# Antibody recognition of a DUF2087 domain-containing protein

The target is a DUF2087 domain-containing protein from Bacillaceae, possibly represented here by a single domain. The binder is an antibody Fv with a heavy chain (HC) and a light chain (LC), each numbered sequentially.

Target sequence: MPKKEKKRVIILLYISRKFQKNTYYTEKEVNEILKDVFEDFVMIRRYLIDYKFLNRNKEGTKYRVVNI

Starting design: VH: QVQLVESGGGVVQPGRSLRLSCAASGFTFIVLSDHWVRQTPDRGLEWVAIITADGFFDFYADSVKGRFTISRDNYKNTLYLQMNSLRAEDTAVYFCARRVKRRGSKKSRYYWGQGTLVTVSS VL: DIQMTQSPSTLSASVGDRVTITCRASQSVDNYLAWYQQKPGKAPKLLIYKASNLETGVPSRFSGSGSGTEFTLTISGLQPDDFVTYYCLQYYDPRTFGQGTKVEIK

Structure prediction before any mutation:
């Protein structure tokens, strides 16, 4: 794993811990949590989904942290 | 006050590479993110690339994804745009921008460079 | 990919006029909409952020409104320096400019 990628994963893991396990969030609620971390919170939300720290349903109405 | 000065623009042939630099100065601000924005007379403004202050998260416009790379050197306080596989449609004035805030402030603002011209033609 | 459509592309007006510029998003951007002014040969200048908030140092003749998919920039009492180009920018996901509106002296 490239050094940049490894640090990216560590940071995303840290961010994912701001979400409670076994809790469903709306997209707006996810955005509100991420807003305090980054101005471009949708960019980070996409990273969290792509790296599988968050899952969402097909409709984008339910988000939850991935149990790992 | 933050000052941004771009360099590295010029005339290059299609398919070639070019690296733009943006030297930043200014000592009283916390950097939040760095940006490249380009402008053509016929297509207007395009937000090309974004990188977070820590250098680990980046995003690209679809038009440049896979060809351009944004990066930062925090020691040199310099932002870069590596442009590979250049096309005629990449001809534009390229601006760097830096989003900052003062310590203790909740409000951020952007500072902009003067722009540097990149011309891609045979 | 959120598309931003500005109208009109060109607007002719006189000093003192009140003008409006409209921006439509292909999907909701909530209130994450900014308006930029750009003078020839200069970097863009932020006027309005979060759809309606006036940036520090921007004259009060500039105002913004809207949410979701429809937004307007209003300039009340055009001044000579206002005959330049204006861009909307959505910054919800991630950042897309409209194509611009050139305001020209009649």
């Amino acid at each position: 794993m490239p050094k940049k990628e490894k640090k990216r994963v560590i940071i995303l893991l840290y961010i994912s811990r701001k979400f409670q396990k076994n809790t469903y969030y709306t997209e707006k609620e996810v955005n509100e949590i991420l807003k305090d971390v980054f101005e471009d919170f949708v960019m980070i939300r996409r990273y969290l989904i792509d790296y599988k720290f968050l899952n969402r349903n097909k409709e984008g109405t339910k988000y939850r942290v991935v149990n790992i | 006050q933050v000052q941004l000065v771009e360099s590295g623009g010029g005339v290059v042939q299609p398919g070639r590479s070019l690296r733009l630099s943006c030297a930043a100065s200014g000592f009283t601000f916390i950097v939040l993110s760095d940006h490249w924005v380009r402008q053509t007379p016929d297509r207007g403004l395009e937000w090309v690339a974004i990188i977070t202050a820590d250098g680990f998260f980046d995003f690209y416009a679809d038009s440049v994804k896979g060809r351009f790379t944004i990066s930062r050197d925090n020691y040199k306080n310099t932002l870069y745009l590596q442009m590979n596989s250049l096309r005629a449609e990449d001809t534009a004035v390229y601006f760097c921008a830096r989003r900052v805030k003062r310590r203790g402030s909740k409000k951020s603002r952007y500072y902009w460079g003067q722009g540097t011209l990149v011309t891609v033609s045979s | 990919d959120i598309q931003m459509t500005q109208s009109p592309s060109t607007l002719s007006a006189s000093v003192g006029d009140r003008v409006t510029i409209t921006c439509r998003a292909s999907q909701s951007v909530d209130n994450y909409l900014a308006w930029y002014q750009q003078k020839p040969g200069k970097a863009p200048k932020l006027l309005i952020y979060k759809a309606s908030n006036l940036e520090t140092g921007v004259p009060s003749r500039f105002s913004g409104s809207g949410s979701g998919t429809e937004f307007t920039l209003t300039i009340s009492g055009l001044q000579p320096d206002d005959f330049v180009t204006y861009y909307c920018l959505q910054y919800y996901d991630p950042r897309t400019f409209g194509q611009g509106t050139k305001v020209e002296i009649k």

The site comprises helical residues from Lys4 to Leu12 and from Glu27 to Tyr47, together with the loop residues Phe38, Glu39 and Asp40. Below, residues without an HC or LC label belong to the target. All structures and outcomes are model predictions, untested by experiment. Each mutant is built on and compared with the working design, the best so far.

## CDR-H2 and its neighbors

HC Thr52→Gln/HC Ser108→Ala changes a CDR-H2 residue resting on Phe38 and a CDR-H3 residue grazing Glu39. Predicted binding is preserved, and the starting design stays. HC Gln52 keeps the Phe38 contact and hydrogen-bonds to Asp40, HC Ala108 makes no stable contact, and HC Asp58 gains a salt bridge to Arg8, all without net benefit.

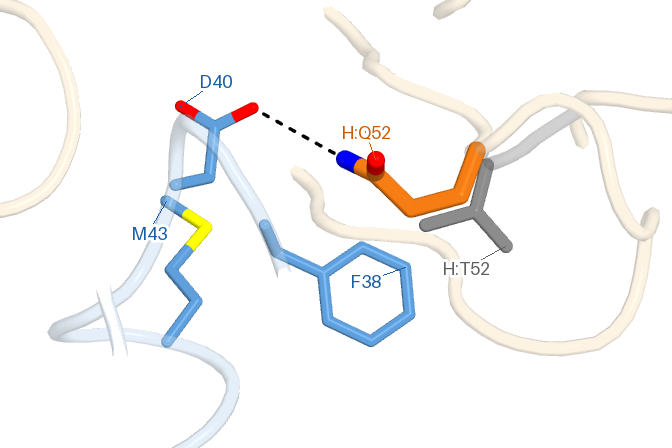
HC Thr52→Gln beside Phe38, Asp40 and Met43, with the old side chain gray, the new one orange and target residues blue. Each close-up shows one of several predicted models, with close polar atoms joined by dashes; a bond that most other predictions lack is treated as absent in the text.

HC Gly55→Lys adds a side chain where CDR-H2 only brushes Lys4. This mutant is likely on par with the working design and is not kept. Its hydrogen bond to Lys4 involves the backbone, so the added side chain probably contributes little.

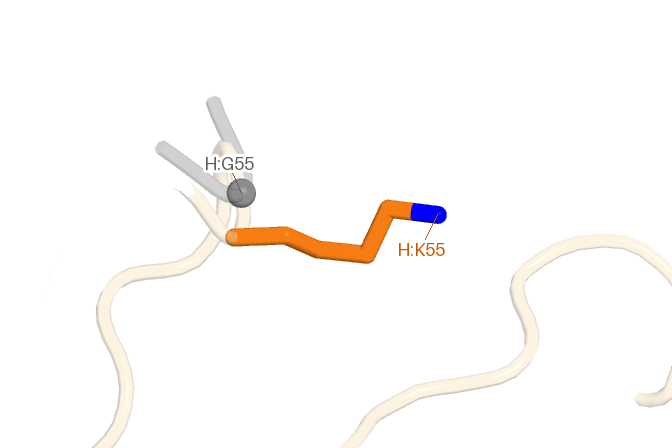
HC Gly55→Lys, with no target residue close enough to draw.

HC Gly55→Tyr/LC Pro94→His pairs that position with a CDR-L3 residue in slight contact with Arg46. The model estimates essentially unchanged binding, and neither mutation is retained. HC Tyr55 merely skims Arg8, while LC His94 meets Met43 and HC Thr52 loses Phe38, changes that may offset each other.

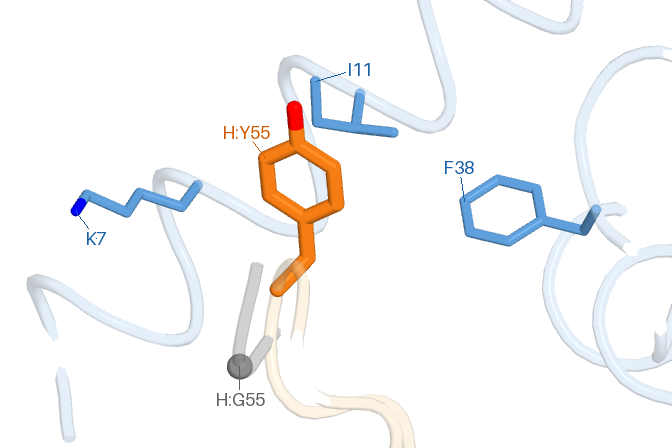
HC Gly55→Tyr with Lys7, Ile11 and Phe38.

HC Phe56→Leu/HC Phe59→Val replaces two CDR-H2 aromatics, the first lying against Lys4, Lys7 and Ile11, the second against Met43. Predicted binding is enhanced, and this mutant becomes the working design. HC Leu56 gives up Ile11 but keeps both lysines and a backbone hydrogen bond to Arg8. HC Val59 still touches Met43, which HC Phe57 now reaches too. Smaller neighbors may let that ring settle, although neither mutation can be credited alone.

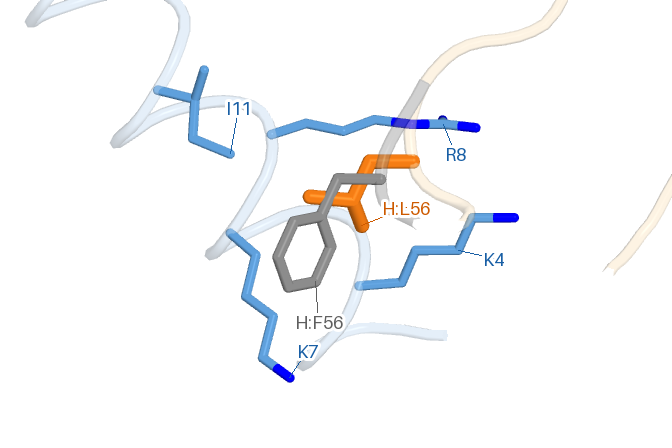
HC Phe56→Leu with Lys4, Lys7, Arg8 and Ile11.

## The Lys4 helix and the charged contacts

HC Leu56→Ile/LC Asp93→Pro alters the leucine against Lys4 and Lys7 and a CDR-L3 aspartate that touches Val42 and pairs with Arg46. The result is likely a much poorer binder and is discarded. HC Ile56 extends its contacts to Arg8 and Ile11, and LC Pro93 touches Phe41 and Val42. However, the salt bridge is gone and HC Lys65 sits near the like-charged Arg46, a plausible electrostatic penalty.

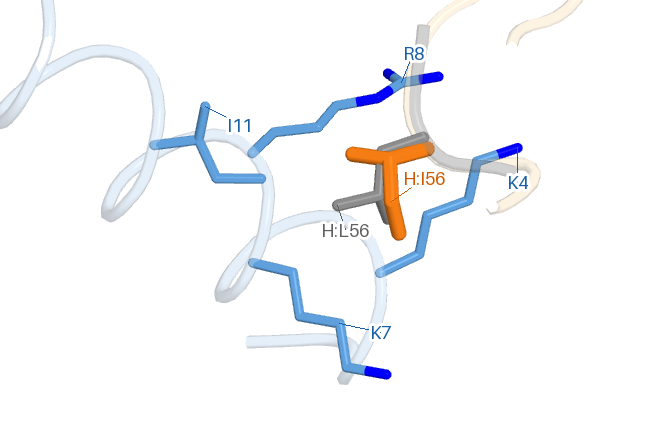
HC Leu56→Ile with Lys4, Lys7, Arg8 and Ile11.

HC Asp58→Gly removes a CDR-H2 side chain at a position with both side-chain and backbone hydrogen bonds to Tyr47. The model estimates diminished binding, so the aspartate stays. Only the backbone bond survives, and a hydrogen bond gained between LC Tyr32 and Lys35 does not compensate. Glycine may leave this stretch too flexible.

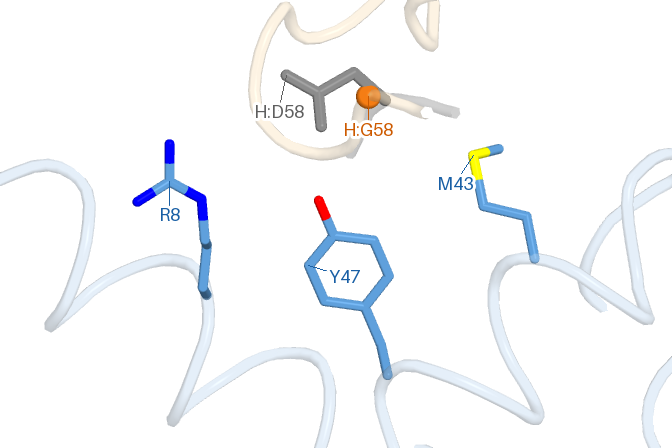
HC Asp58→Gly with Arg8, Met43 and Tyr47.

HC Leu56→Lys/LC Arg95→Asn changes the same leucine and the CDR-L3 partner in a salt bridge with Asp40. Predicted binding is greatly diminished, and the pair is dropped. HC Lys56 touches Lys7 and Ile11, while LC Asn95 has no lasting contact. Packing around Phe38, Glu39 and Met43 shifts, and HC Asp58 pairs with Arg8. Both the lost salt bridge and the positive charge placed beside a basic helix could be responsible.

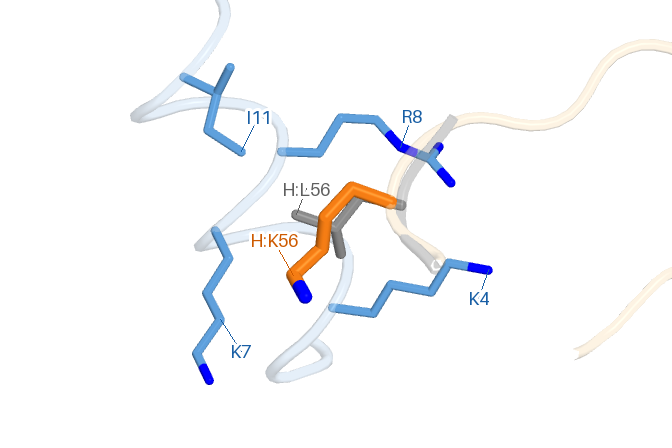
HC Leu56→Lys with Lys4, Lys7, Arg8 and Ile11.

HC Gly55→Gln/HC Arg99→Asn replaces the glycine, now backbone-bonded to Lys4, and the CDR-H3 arginine that forms a salt bridge with Glu39. This is likely a poorer binder and is set aside. HC Gln55 keeps the backbone bond, HC Asn99 hardly reaches Glu39, and HC Lys65 again approaches Arg46. Because HC position 55 tolerated other side chains, the lost salt bridge is the likelier cause.

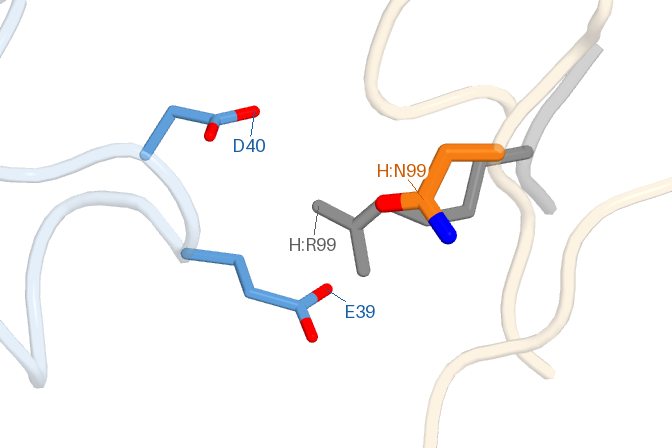
HC Arg99→Asn with Glu39 and Asp40.

## The Phe38 loop and Tyr47

HC Thr52→Gln now appears alone, again replacing the threonine against Phe38. The model estimates stronger binding, and the mutation enters the working design. HC Gln52 touches both Phe38 and Met43 and hydrogen-bonds to Asp40, while LC Arg95 gains a salt bridge to Glu39. The longer amide seems suited to this partly greasy, partly acidic surface. Its earlier neutral result came with a second mutation and a different CDR-H2, so context may matter.

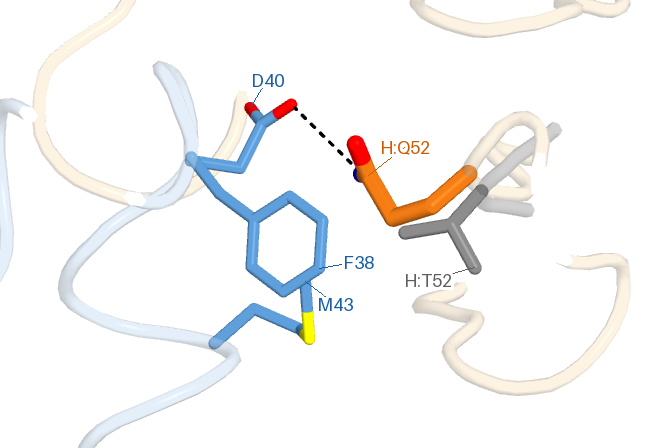
HC Thr52→Gln with Phe38, Asp40 and Met43.

HC Asp58→Met/HC Ser108→Ala exchanges the aspartate hydrogen-bonded to Tyr47 and a serine now without stable contact. Predicted binding is enhanced, and both mutations are carried forward. HC Met58 bonds to Tyr47 through the backbone, HC Ala108 grazes Glu39, and LC Arg95 loses its Glu39 bridge. These contacts do not explain the gain, nor can it be assigned to either mutation. Still, HC position 58 evidently need not be acidic, which fits flexibility as the problem with glycine.

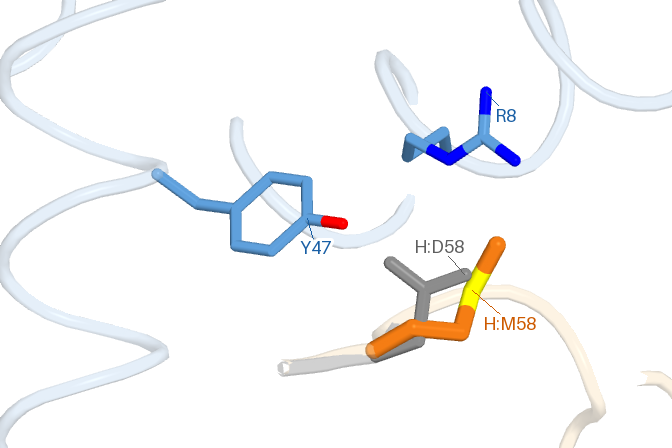
HC Asp58→Met with Arg8 and Tyr47.

HC Leu32→Trp/HC Ile50→Ala changes CDR-H1 and CDR-H2 residues that lightly touch Glu39 and Asp40, respectively. The mutant is likely on par with the working design, which stands. HC Trp32 lies against Glu39, HC Ala50 loses contact, and LC Arg95 regains the Glu39 bridge. Both positions may be peripheral, or their effects may cancel.

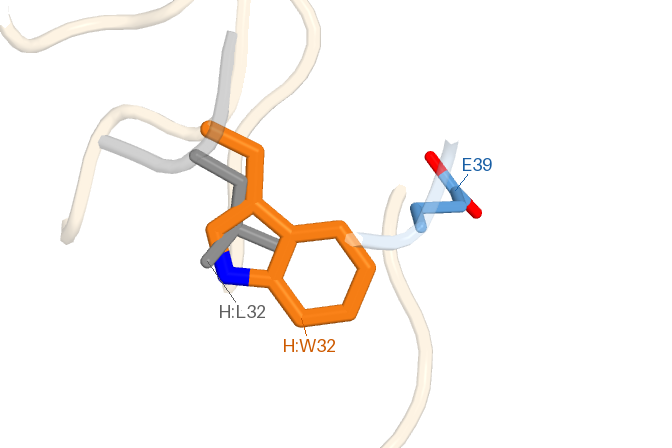
HC Leu32→Trp with Glu39.

## The aromatic contacts of both chains

HC Leu56→Ile/LC Tyr32→Leu alters the leucine, now against Lys4, Lys7 and Arg8, and a CDR-L1 tyrosine that touches Phe41 and hydrogen-bonds to Lys35. The model estimates sharply diminished binding, and neither is adopted. HC Ile56 makes the same contacts as leucine, whereas LC Leu32 keeps Phe41 but loses Lys35. The missing hydrogen bond is a reasonable suspect, though both mutants containing HC Ile56 fare badly.

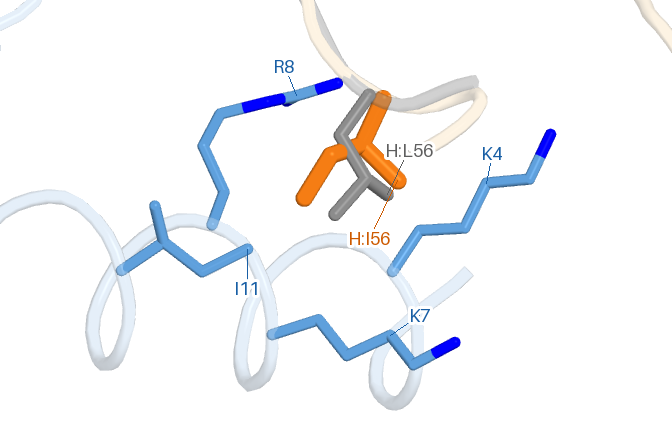
HC Leu56→Ile with Lys4, Lys7, Arg8 and Ile11.

HC Gln52→Leu/HC Phe57→Ile replaces the glutamine bonded to Asp40 and a CDR-H2 ring surrounded by Arg8, Ile11, Leu12, Phe38, Met43, Ile44 and Tyr47. Predicted binding is greatly diminished, and the mutant is rejected. The model cannot place the antibody reliably, so new contacts are unknown. Isoleucine may underfill this hydrophobic pocket, and leucine cannot supply the amide's hydrogen bond.

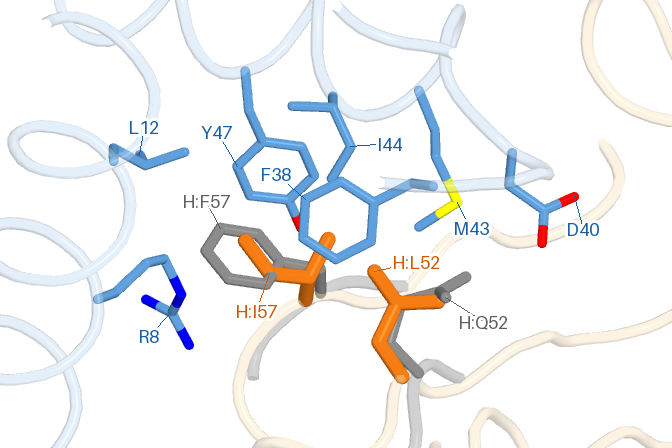
HC Gln52→Leu/HC Phe57→Ile with Arg8, Leu12, Phe38, Asp40, Met43, Ile44 and Tyr47.

HC Leu56→Phe/LC Tyr92→Phe restores the original ring beside the Lys4 helix and removes the hydroxyl from a CDR-L3 tyrosine that bonds to Asn31 and touches Phe41 and Val42. The result is likely a much poorer binder and is not kept. HC Phe56 regains Ile11, but LC Phe92 retains only Phe41. New Glu39 contacts from LC Tyr91 and LC Arg95 do not compensate. The lost hydrogen bond, the bulkier HC residue or both may account for the decline.

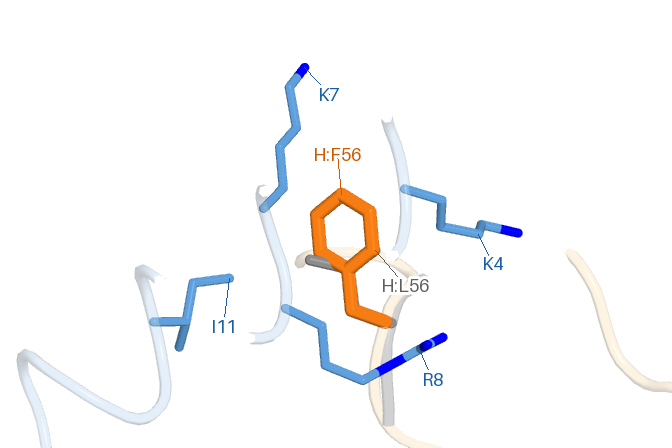
HC Leu56→Phe with Lys4, Lys7, Arg8 and Ile11.

HC Phe57→Ile/LC Asp30→Val combines the change in the hydrophobic pocket with one at a CDR-L1 position lacking stable contact. The model estimates far weaker binding, and the working design remains. Again no dependable binding orientation emerges. The mutation shared by both such cases points to HC Phe57 as an anchor, although it is never changed alone.

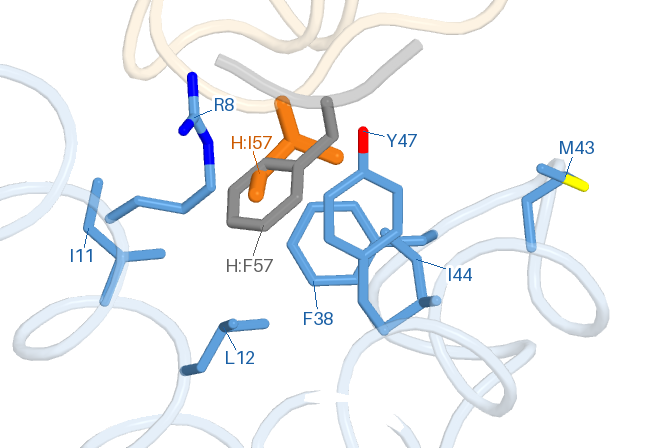
HC Phe57→Ile with Arg8, Ile11, Leu12, Phe38, Met43, Ile44 and Tyr47.

## The interface as a whole

The best design carries HC Thr52→Gln/Phe56→Leu/Asp58→Met/Phe59→Val/Ser108→Ala and an unchanged LC. It is predicted to bind far better than the starting design, with a confidently modelled interface.

Final design: VH: QVQLVESGGGVVQPGRSLRLSCAASGFTFIVLSDHWVRQTPDRGLEWVAIIQADGLFMVYADSVKGRFTISRDNYKNTLYLQMNSLRAEDTAVYFCARRVKRRGSKKARYYWGQGTLVTVSS VL: DIQMTQSPSTLSASVGDRVTITCRASQSVDNYLAWYQQKPGKAPKLLIYKASNLETGVPSRFSGSGSGTEFTLTISGLQPDDFVTYYCLQYYDPRTFGQGTKVEIK

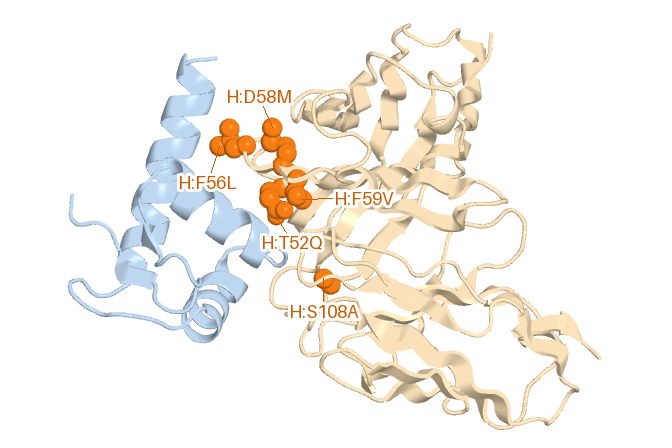
The final complex, with the target pale blue, the binder pale orange and side chains that differ from the start as orange spheres.

The predictions favor a large aromatic at HC position 57, filling the pocket between Ile11, Leu12, Phe38, Met43, Ile44 and Tyr47. Around it they favor HC Gln52 reaching Asp40, leucine at HC position 56 against the basic helix, and the compact HC Val59. Methionine suits HC position 58, whereas HC position 55 appears permissive.

They also favor complementary charges, with HC Arg99 facing Glu39, LC Arg95 facing Asp40 and LC Asp93 facing Arg46. LC Tyr32 and LC Tyr92 supply rings for Phe41 and hydrogen bonds to Lys35 and Asn31. The changes to avoid are glycine at HC position 58, a smaller residue in the pocket, and removal of these charges or hydroxyls, although most of this evidence comes from paired mutations.